Researcher: A tryptophan on a strand of LEUNIG, a plant transcriptional corepressor, stands out in the site our nanobody covers.

The target sequence is: MQGHAKDIQSVCWDSAGDYLASVSEDAVRIWSFTSGQDGEFVNELNCSGNKFQTCVFHPAHPSLLVIGCYESLELWDIREKNAMTFNNAHDGLIAALAASSATGKVASVSHDRLVKLWK

The starting nanobody is: QVQLVESGGGLVQAGGSLRLSCAASESNVIIELMGWFRQAPGPEREFVATILTSGGSPYYRNSVKGRFTISRDNAKNTVYLQMNNMKPEDTAVYYCAALVRYRQSDTKIKFYWGQGTQVTVSS

The two are predicted to dock like this:
């Protein structure tokens, strides 16, 4: 029986190596490895309809996670309960995200065959 | 309940190589991710490398990129860390870790840790 046991399909580490973000279609979860913590669960963002696909920590904002979904991006400060949604970021599944510390920007790659730059 | 058993630690000269392995022993669980962490003398345990069971590219700490390689054998629930061109600063207790979910439940997912294996790099 296929329940809502969702495999983790993407992970990313913040640049300091303190936080791991794990992405399942139904949730993004944050795990802390800061002093005295050994993978302690910190927070999660639950899917409200747009299944999560991938993520990257924003290169200029340490607590900001950029999450790729079908056609949308979620911008989530991992200290907060809710994210901000950018609808219609692409016309298809966002398959990959990349961050550049040199430019301070995030690139998104979609099945719509486009690459876009953000911020 | 989940057991992680590390092996392969020991003493090596700088520039040398070691291979660590970690076997997970437990049925009725899904291992989502496995990885290696290390703790040198001092307060902080730091991640070294992680790999998803489902595939994809491994993640490496910047200081080990190009020298260390993580790989896995799905049939044995085993992860390996090949450590090449080792440096004295790689000296640490190396811990295997796994992010684990029980098959019949989607409410419990957590990290499990091995006992650690000492790696010492002599100059």
């Amino acid at each position: 029986m296929q329940g809502h046991a969702k495999d983790i399909q993407s992970v990313c580490w913040d640049s300091a190596g303190d936080y791991l973000a794990s992405v399942s279609e139904d949730a993004v979860r944050i795990w802390s490895f800061t002093s005295g913590q050994d993978g302690e669960f910190v927070n999660e963002l639950n899917c409200s309809g747009n299944k999560f696909q991938t993520c990257v920590f924003h290169p200029a904002h340490p607590s900001l996670l950029v999450i790729g979904c079908y056609e949308s991006l979620e911008l989530w400060d991992i200290r907060e309960k809710n994210a901000m949604t950018f609808n219609n970021a692409h016309d298809g599944l966002i398959a990959a995200l990349a961050a550049s510390s040199a430019t301070g920007k995030v690139a998104s790659v979609s099945h719509d065959r486009l690459v876009k730059l953000w911020k | 309940q989940v057991q992680l058993v590390e092996s392969g630690g020991g003493l090596v000269q700088a520039g040398g190589s070691l291979r660590l392995s970690c076997a997970a022993s437990e049925s009725n669980v899904i291992i989502e991710l496995m990885g290696w962490f290390r703790q040198a003398p001092g307060p902080e345990r730091e991640f070294v490398a992680t790999i998803l069971t489902s595939g994809g590219s491994p993640y490496y700490r910047n200081s080990v990129k190009g020298r260390f390689t993580i790989s896995r054998d799905n049939a044995k629930n085993t992860v390996y860390l090949q450590m090449n061109n080792m440096k004295p600063e790689d000296t640490a207790v190396y811990y295997c870790a796994a992010l684990v979910r029980y098959r019949q439940s989607d409410t419990k997912i957590k990290f499990y840790w091995g006992q650690g294996t000492q790696v010492t790099v002599s100059s």

With each chain numbered sequentially, that tryptophan is the target's W13. What surrounds it?

Modeller: The nanobody's F37, F47, T50 and Y59 gather around it. CDR1 and CDR2 meet the target's D7 to V11, while CDR3 reaches its L20, W31 and F33. All structures and binding outcomes here are computer predictions, not measurements.

Researcher: We begin with G55→N in CDR2 and F111→W in CDR3. G55 has no stable contact, and F111 lies against the target's L20, W31, F33 and G39. What happens?

Modeller: Predicted affinity rises, and this becomes the current lead. W111 keeps the same partners, while N55 only grazes the target's Q9. The larger ring may cover that hydrophobic patch more fully, but the two replacements come together, so neither can take the credit.

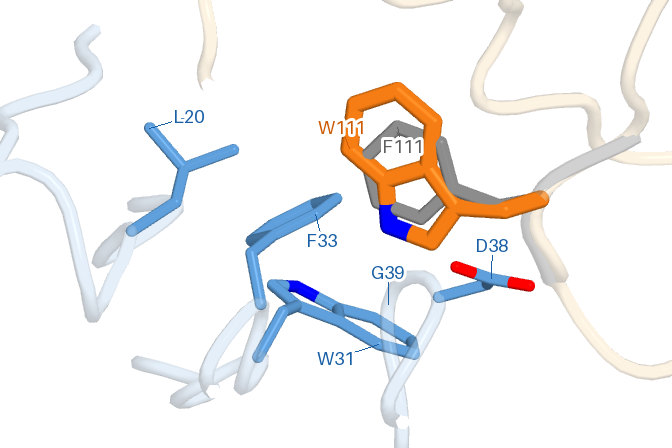
F111→W beside L20, W31, F33, D38 and G39, with the old side chain gray, the new one orange and target residues blue. In every panel, a dashed line is a polar contact in that particular model; the text goes by what most predictions agree on, which may be fewer bonds.

Researcher: R101 in CDR3 forms a salt bridge with the target's D7. What does R101→Y do?

Modeller: It is predicted to be harmless, with no gain, so the lead stands. The tyrosine rests on the target's A5 instead. Either the bridge is worth little or the new contact compensates.

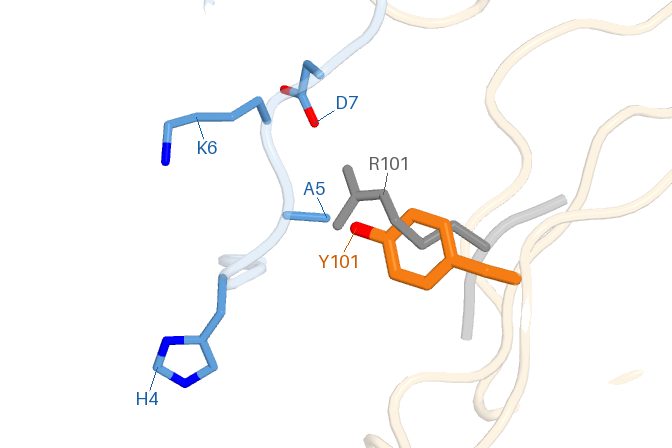
R101→Y near the target's H4, A5, K6 and D7.

Researcher: In CDR2, L52 touches the target's I8 and Q9, and Y59 leans on W13. How about L52→E with Y59→F?

Modeller: That variant is predicted to bind much more weakly and is dropped. F59 still meets W13, but E52 shifts to the target's V11. A charge among hydrophobic side chains could be costly, though this round alone cannot assign blame.

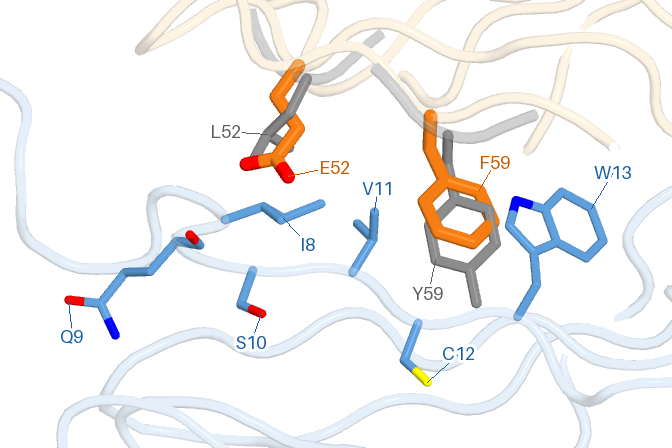
L52→E and Y59→F along the target's I8 to W13.

Researcher: Suppose L52→R replaces that leucine beside I8 and Q9, together with S54→G. The serine hydrogen-bonds to the backbone of the target's I8.

Modeller: Predicted affinity falls sharply, and we keep the lead. The nanobody has no reliable placement, so new contacts cannot be read. Arginine may suit this surface poorly, and glycine has no hydroxyl to make the serine's bond.

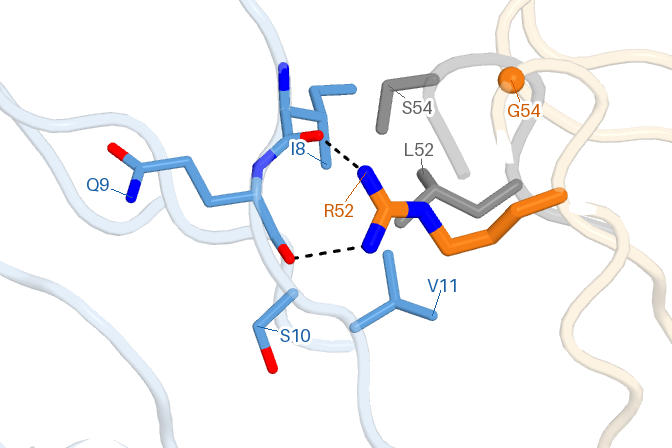
L52→R and S54→G with the target's I8, Q9, S10 and V11.

Researcher: And L33→Y with L52→Y? L33, in CDR1, sits against the target's V11, while L52 meets I8 and Q9.

Modeller: The pair is expected to hurt badly and is set aside. The docking is too uncertain to interpret, but two bulky rings might crowd a stretch that accommodates leucines.

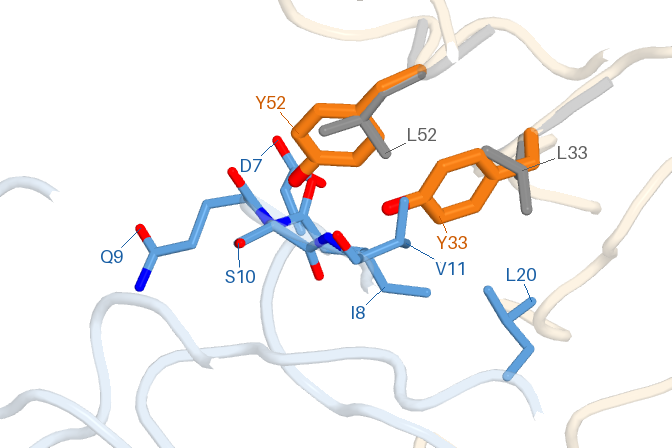
L33→Y and L52→Y, overlaid on the earlier design's pose, near the target's D7 to V11 and L20.

Researcher: D106 in CDR3 has no lasting contact with the target. Does D106→S matter?

Modeller: Predicted affinity hardly moves, so the aspartate stays. The serine finds no steady partner either, which probably explains the indifference.

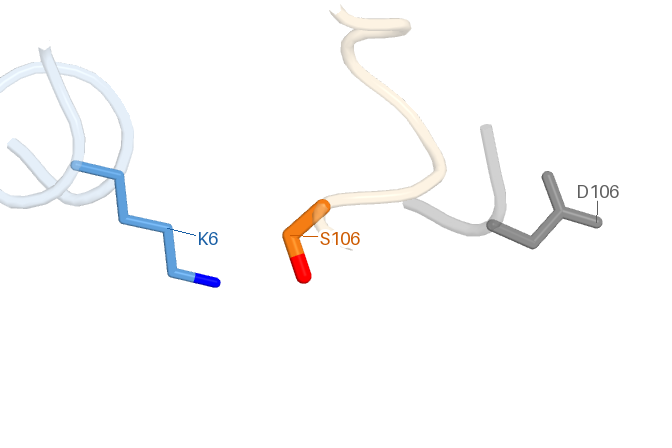
D106→S near the target's K6, with the old binder overlaid on the new pose.

Researcher: Next come L99→Q and W111→Y in CDR3. Both old residues touch the target's W31, and W111 also meets L20, F33 and G39.

Modeller: This design is predicted to bind far worse and is not kept. No dependable arrangement emerges. Both replacements bring polar groups to a hydrophobic patch, a plausible cause, although their shares are unknown.

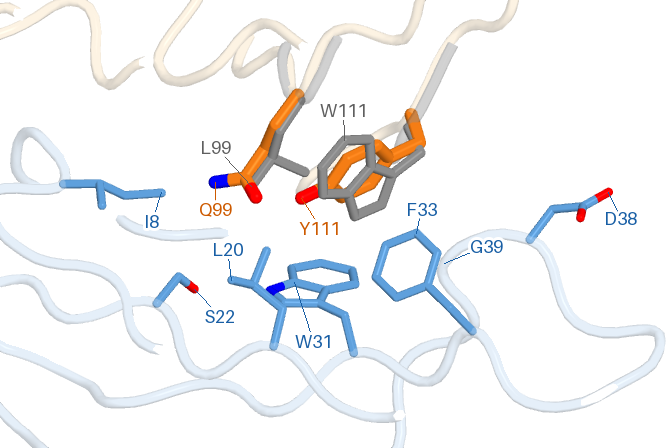
W111→Y and L99→Q, overlaid on the earlier design's pose, among target residues including I8, L20, W31 and F33.

Researcher: What about Y59→F alone, where the tyrosine lies against the target's W13?

Modeller: It is predicted to be harmless, and the lead is unchanged. Phenylalanine keeps the W13 contact, and the nanobody's T50 gains a hydrogen bond to W13. The hydroxyl seems dispensable, which points to L52→E as the likely problem in the earlier pairing.

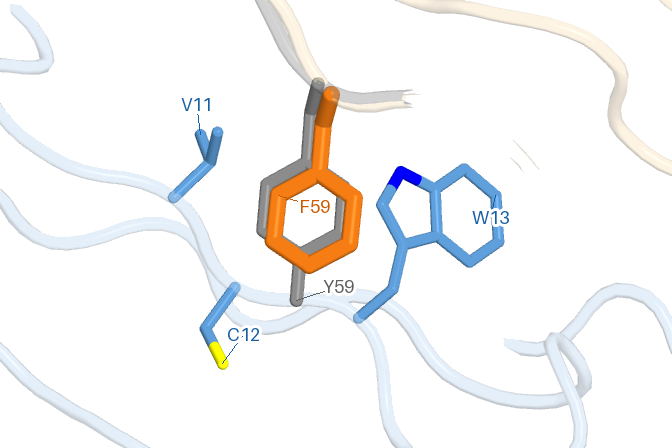
Y59→F beside the target's V11, C12 and W13.

Researcher: E32 in CDR1 touches the target's I8 and hydrogen-bonds to its backbone, close to the similarly charged D7. How does E32→D fare?

Modeller: It is expected neither to help nor to hurt, so E32 stays. The shorter aspartate still touches I8 and lacks the backbone bond, apparently at little cost. Its negative charge remains beside D7.

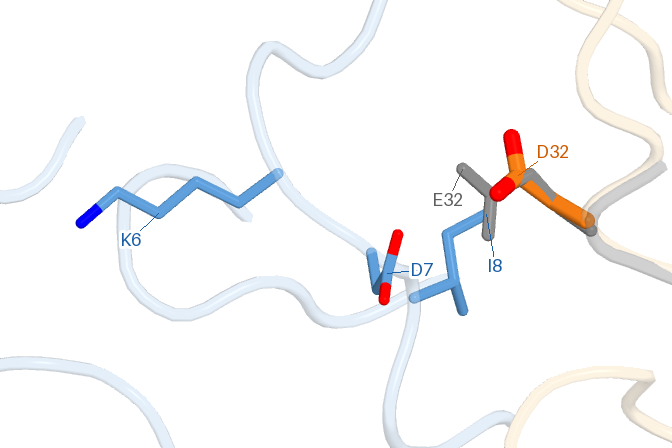
E32→D near the target's K6, D7 and I8.

Researcher: S105 in CDR3 makes no consistent contact. What comes of S105→L?

Modeller: Predicted affinity stays about level, and the replacement is not adopted. Leucine also fails to engage the target, so its hydrophobic surface presumably has nothing to cover.

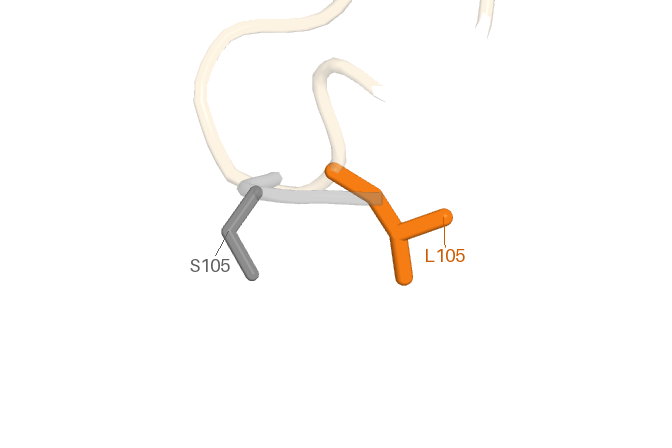
S105→L, with no target residue close enough to be drawn.

Researcher: Now take R101→Y with K108→E. R101 has its salt bridge to the target's D7, and K108, also in CDR3, just brushes the target's M1 and G3.

Modeller: The variant is predicted to bind about as well as the lead, which we retain. Y101 lies against the target's H4 and K6 and hydrogen-bonds to D7, while E108 has no stable partner. Again, tyrosine's contacts may make up for the lost bridge.

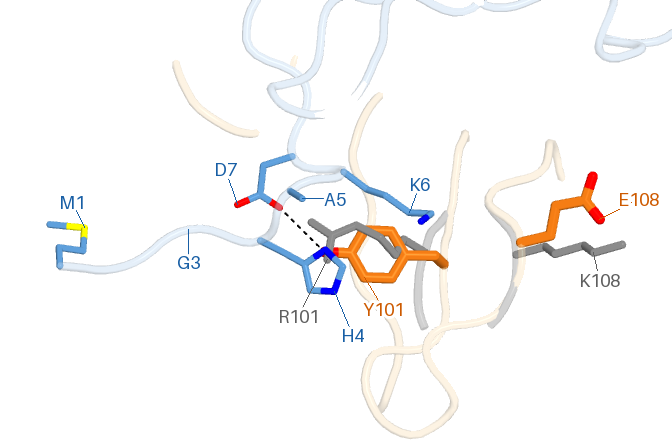
R101→Y and K108→E near the target's M1 and G3 to D7.

Researcher: What of E32→Q? The glutamate, again, contacts the target's I8, bonds to its backbone and sits near D7.

Modeller: The nanobody is predicted to bind more tightly, making this the current lead. Q32 keeps both interactions with I8, and it touches and hydrogen-bonds to D7. A neutral amide of the same length probably turns repulsion into attraction, which aspartate could not do.

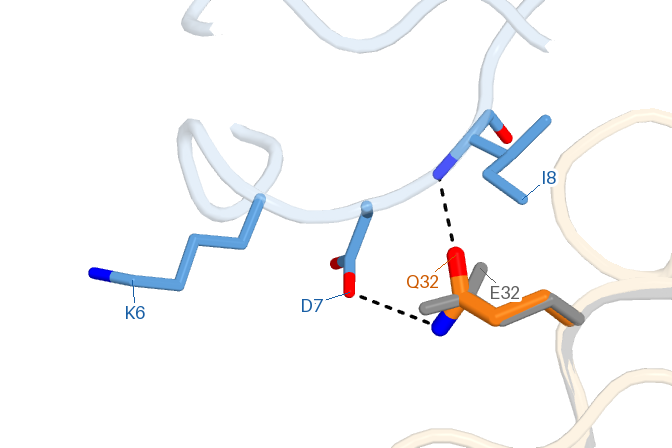
E32→Q beside the target's K6, D7 and I8.

Researcher: In this lead, L52 touches the target's I8 and S10, while D106 touches its K6 and lies near the negative D26. What about L52→M with D106→W?

Modeller: Predicted affinity falls, so neither is carried forward. M52 meets Q9, S10 and V11 but leaves I8, and the nanobody's S54 loses its bond to the I8 backbone. W106 scarcely reaches the target's H4. A looser hold on I8 could explain it, though either replacement may contribute.

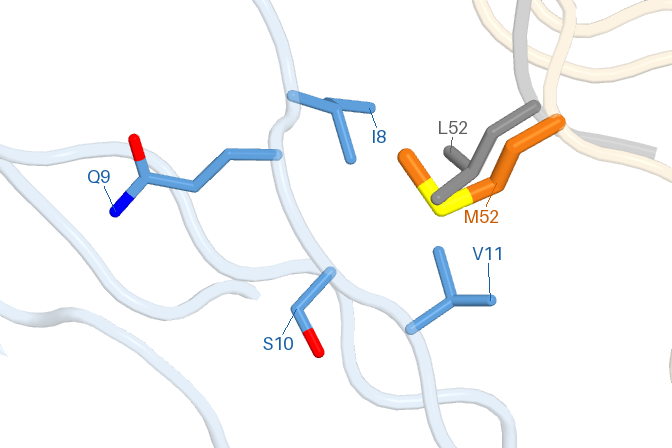
L52→M along the target's I8, Q9, S10 and V11.

Researcher: L99 now contacts the target's I8 and W31. What does L99→S do?

Modeller: It is predicted to be harmful, and leucine stays. Serine only skims I8 and loses W31, while the nanobody's Q32 loses its hydrogen bonds to D7 and I8. Leucine probably fills a hydrophobic gap and steadies the neighbouring contacts.

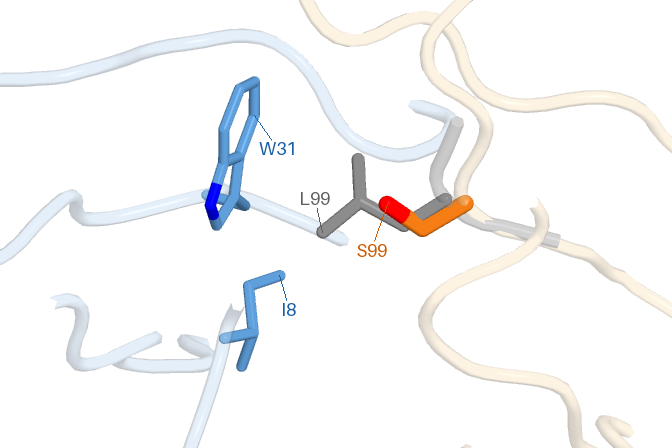
L99→S with the target's I8 and W31.

Researcher: And L52→G with L99→F? Both leucines touch the target's I8, with L52 also meeting S10 and L99 meeting W31.

Modeller: Together they are expected to hurt severely, and no trustworthy binding geometry remains. Glycine removes a side chain from I8, and phenylalanine may be too bulky beside W31, but the effects cannot be separated.

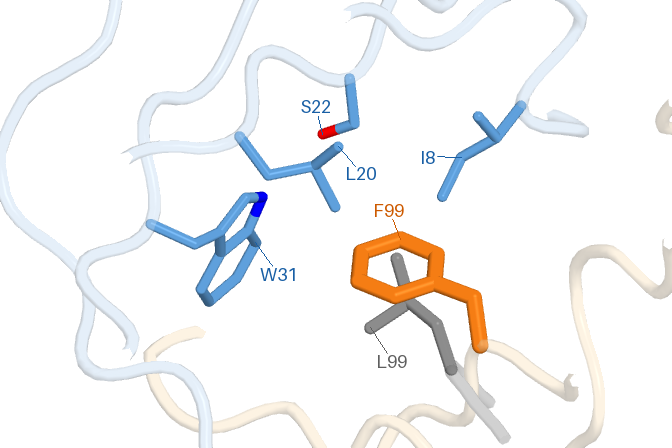
L99→F near the target's I8, L20, S22 and W31.

Researcher: Which design comes out best overall?

Modeller: The one carrying G55→N, F111→W and E32→Q. It is predicted to bind far better than the start, with moderate confidence in the interface.

Its sequence is: QVQLVESGGGLVQAGGSLRLSCAASESNVIIQLMGWFRQAPGPEREFVATILTSNGSPYYRNSVKGRFTISRDNAKNTVYLQMNNMKPEDTAVYYCAALVRYRQSDTKIKWYWGQGTQVTVSS

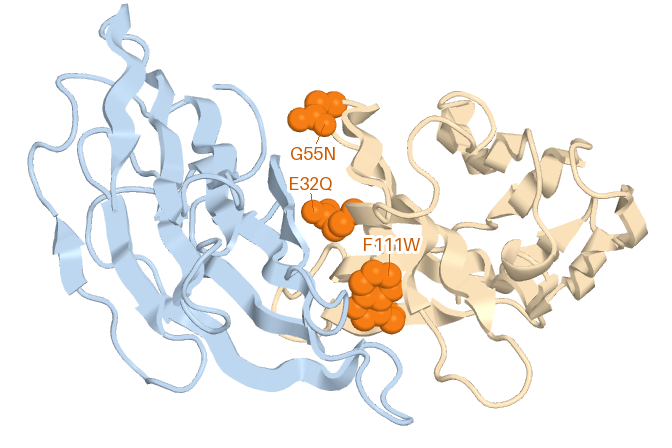
The final complex, with the target pale blue, the binder pale orange and side chains that differ from the start as orange spheres.

Researcher: So what does this target want from a binder?

Modeller: The predictions favor a neutral amide at binder position 32, bonding to the target's D7 and I8 backbone, over an acid. They favor leucine at 99, between the target's I8 and W31, and at 52, although 52 was only changed in pairs. Tryptophan at 111 suits the target's L20, W31 and F33, but its benefit is entangled with N55.

Around the target's W13, position 59 accepts either tyrosine or phenylalanine. The nanobody's framework also takes part, untested here: F37 and F47 meet W13, W113 meets the target's F33, and R45 pairs with its D38. Positions 101, 105, 106 and 108 tolerate the changes seen in the neutral rounds. The predictions argue against charge at 52, a small polar residue at 99, and combinations that shrink or enlarge the leucines lining the target's I8 and V11.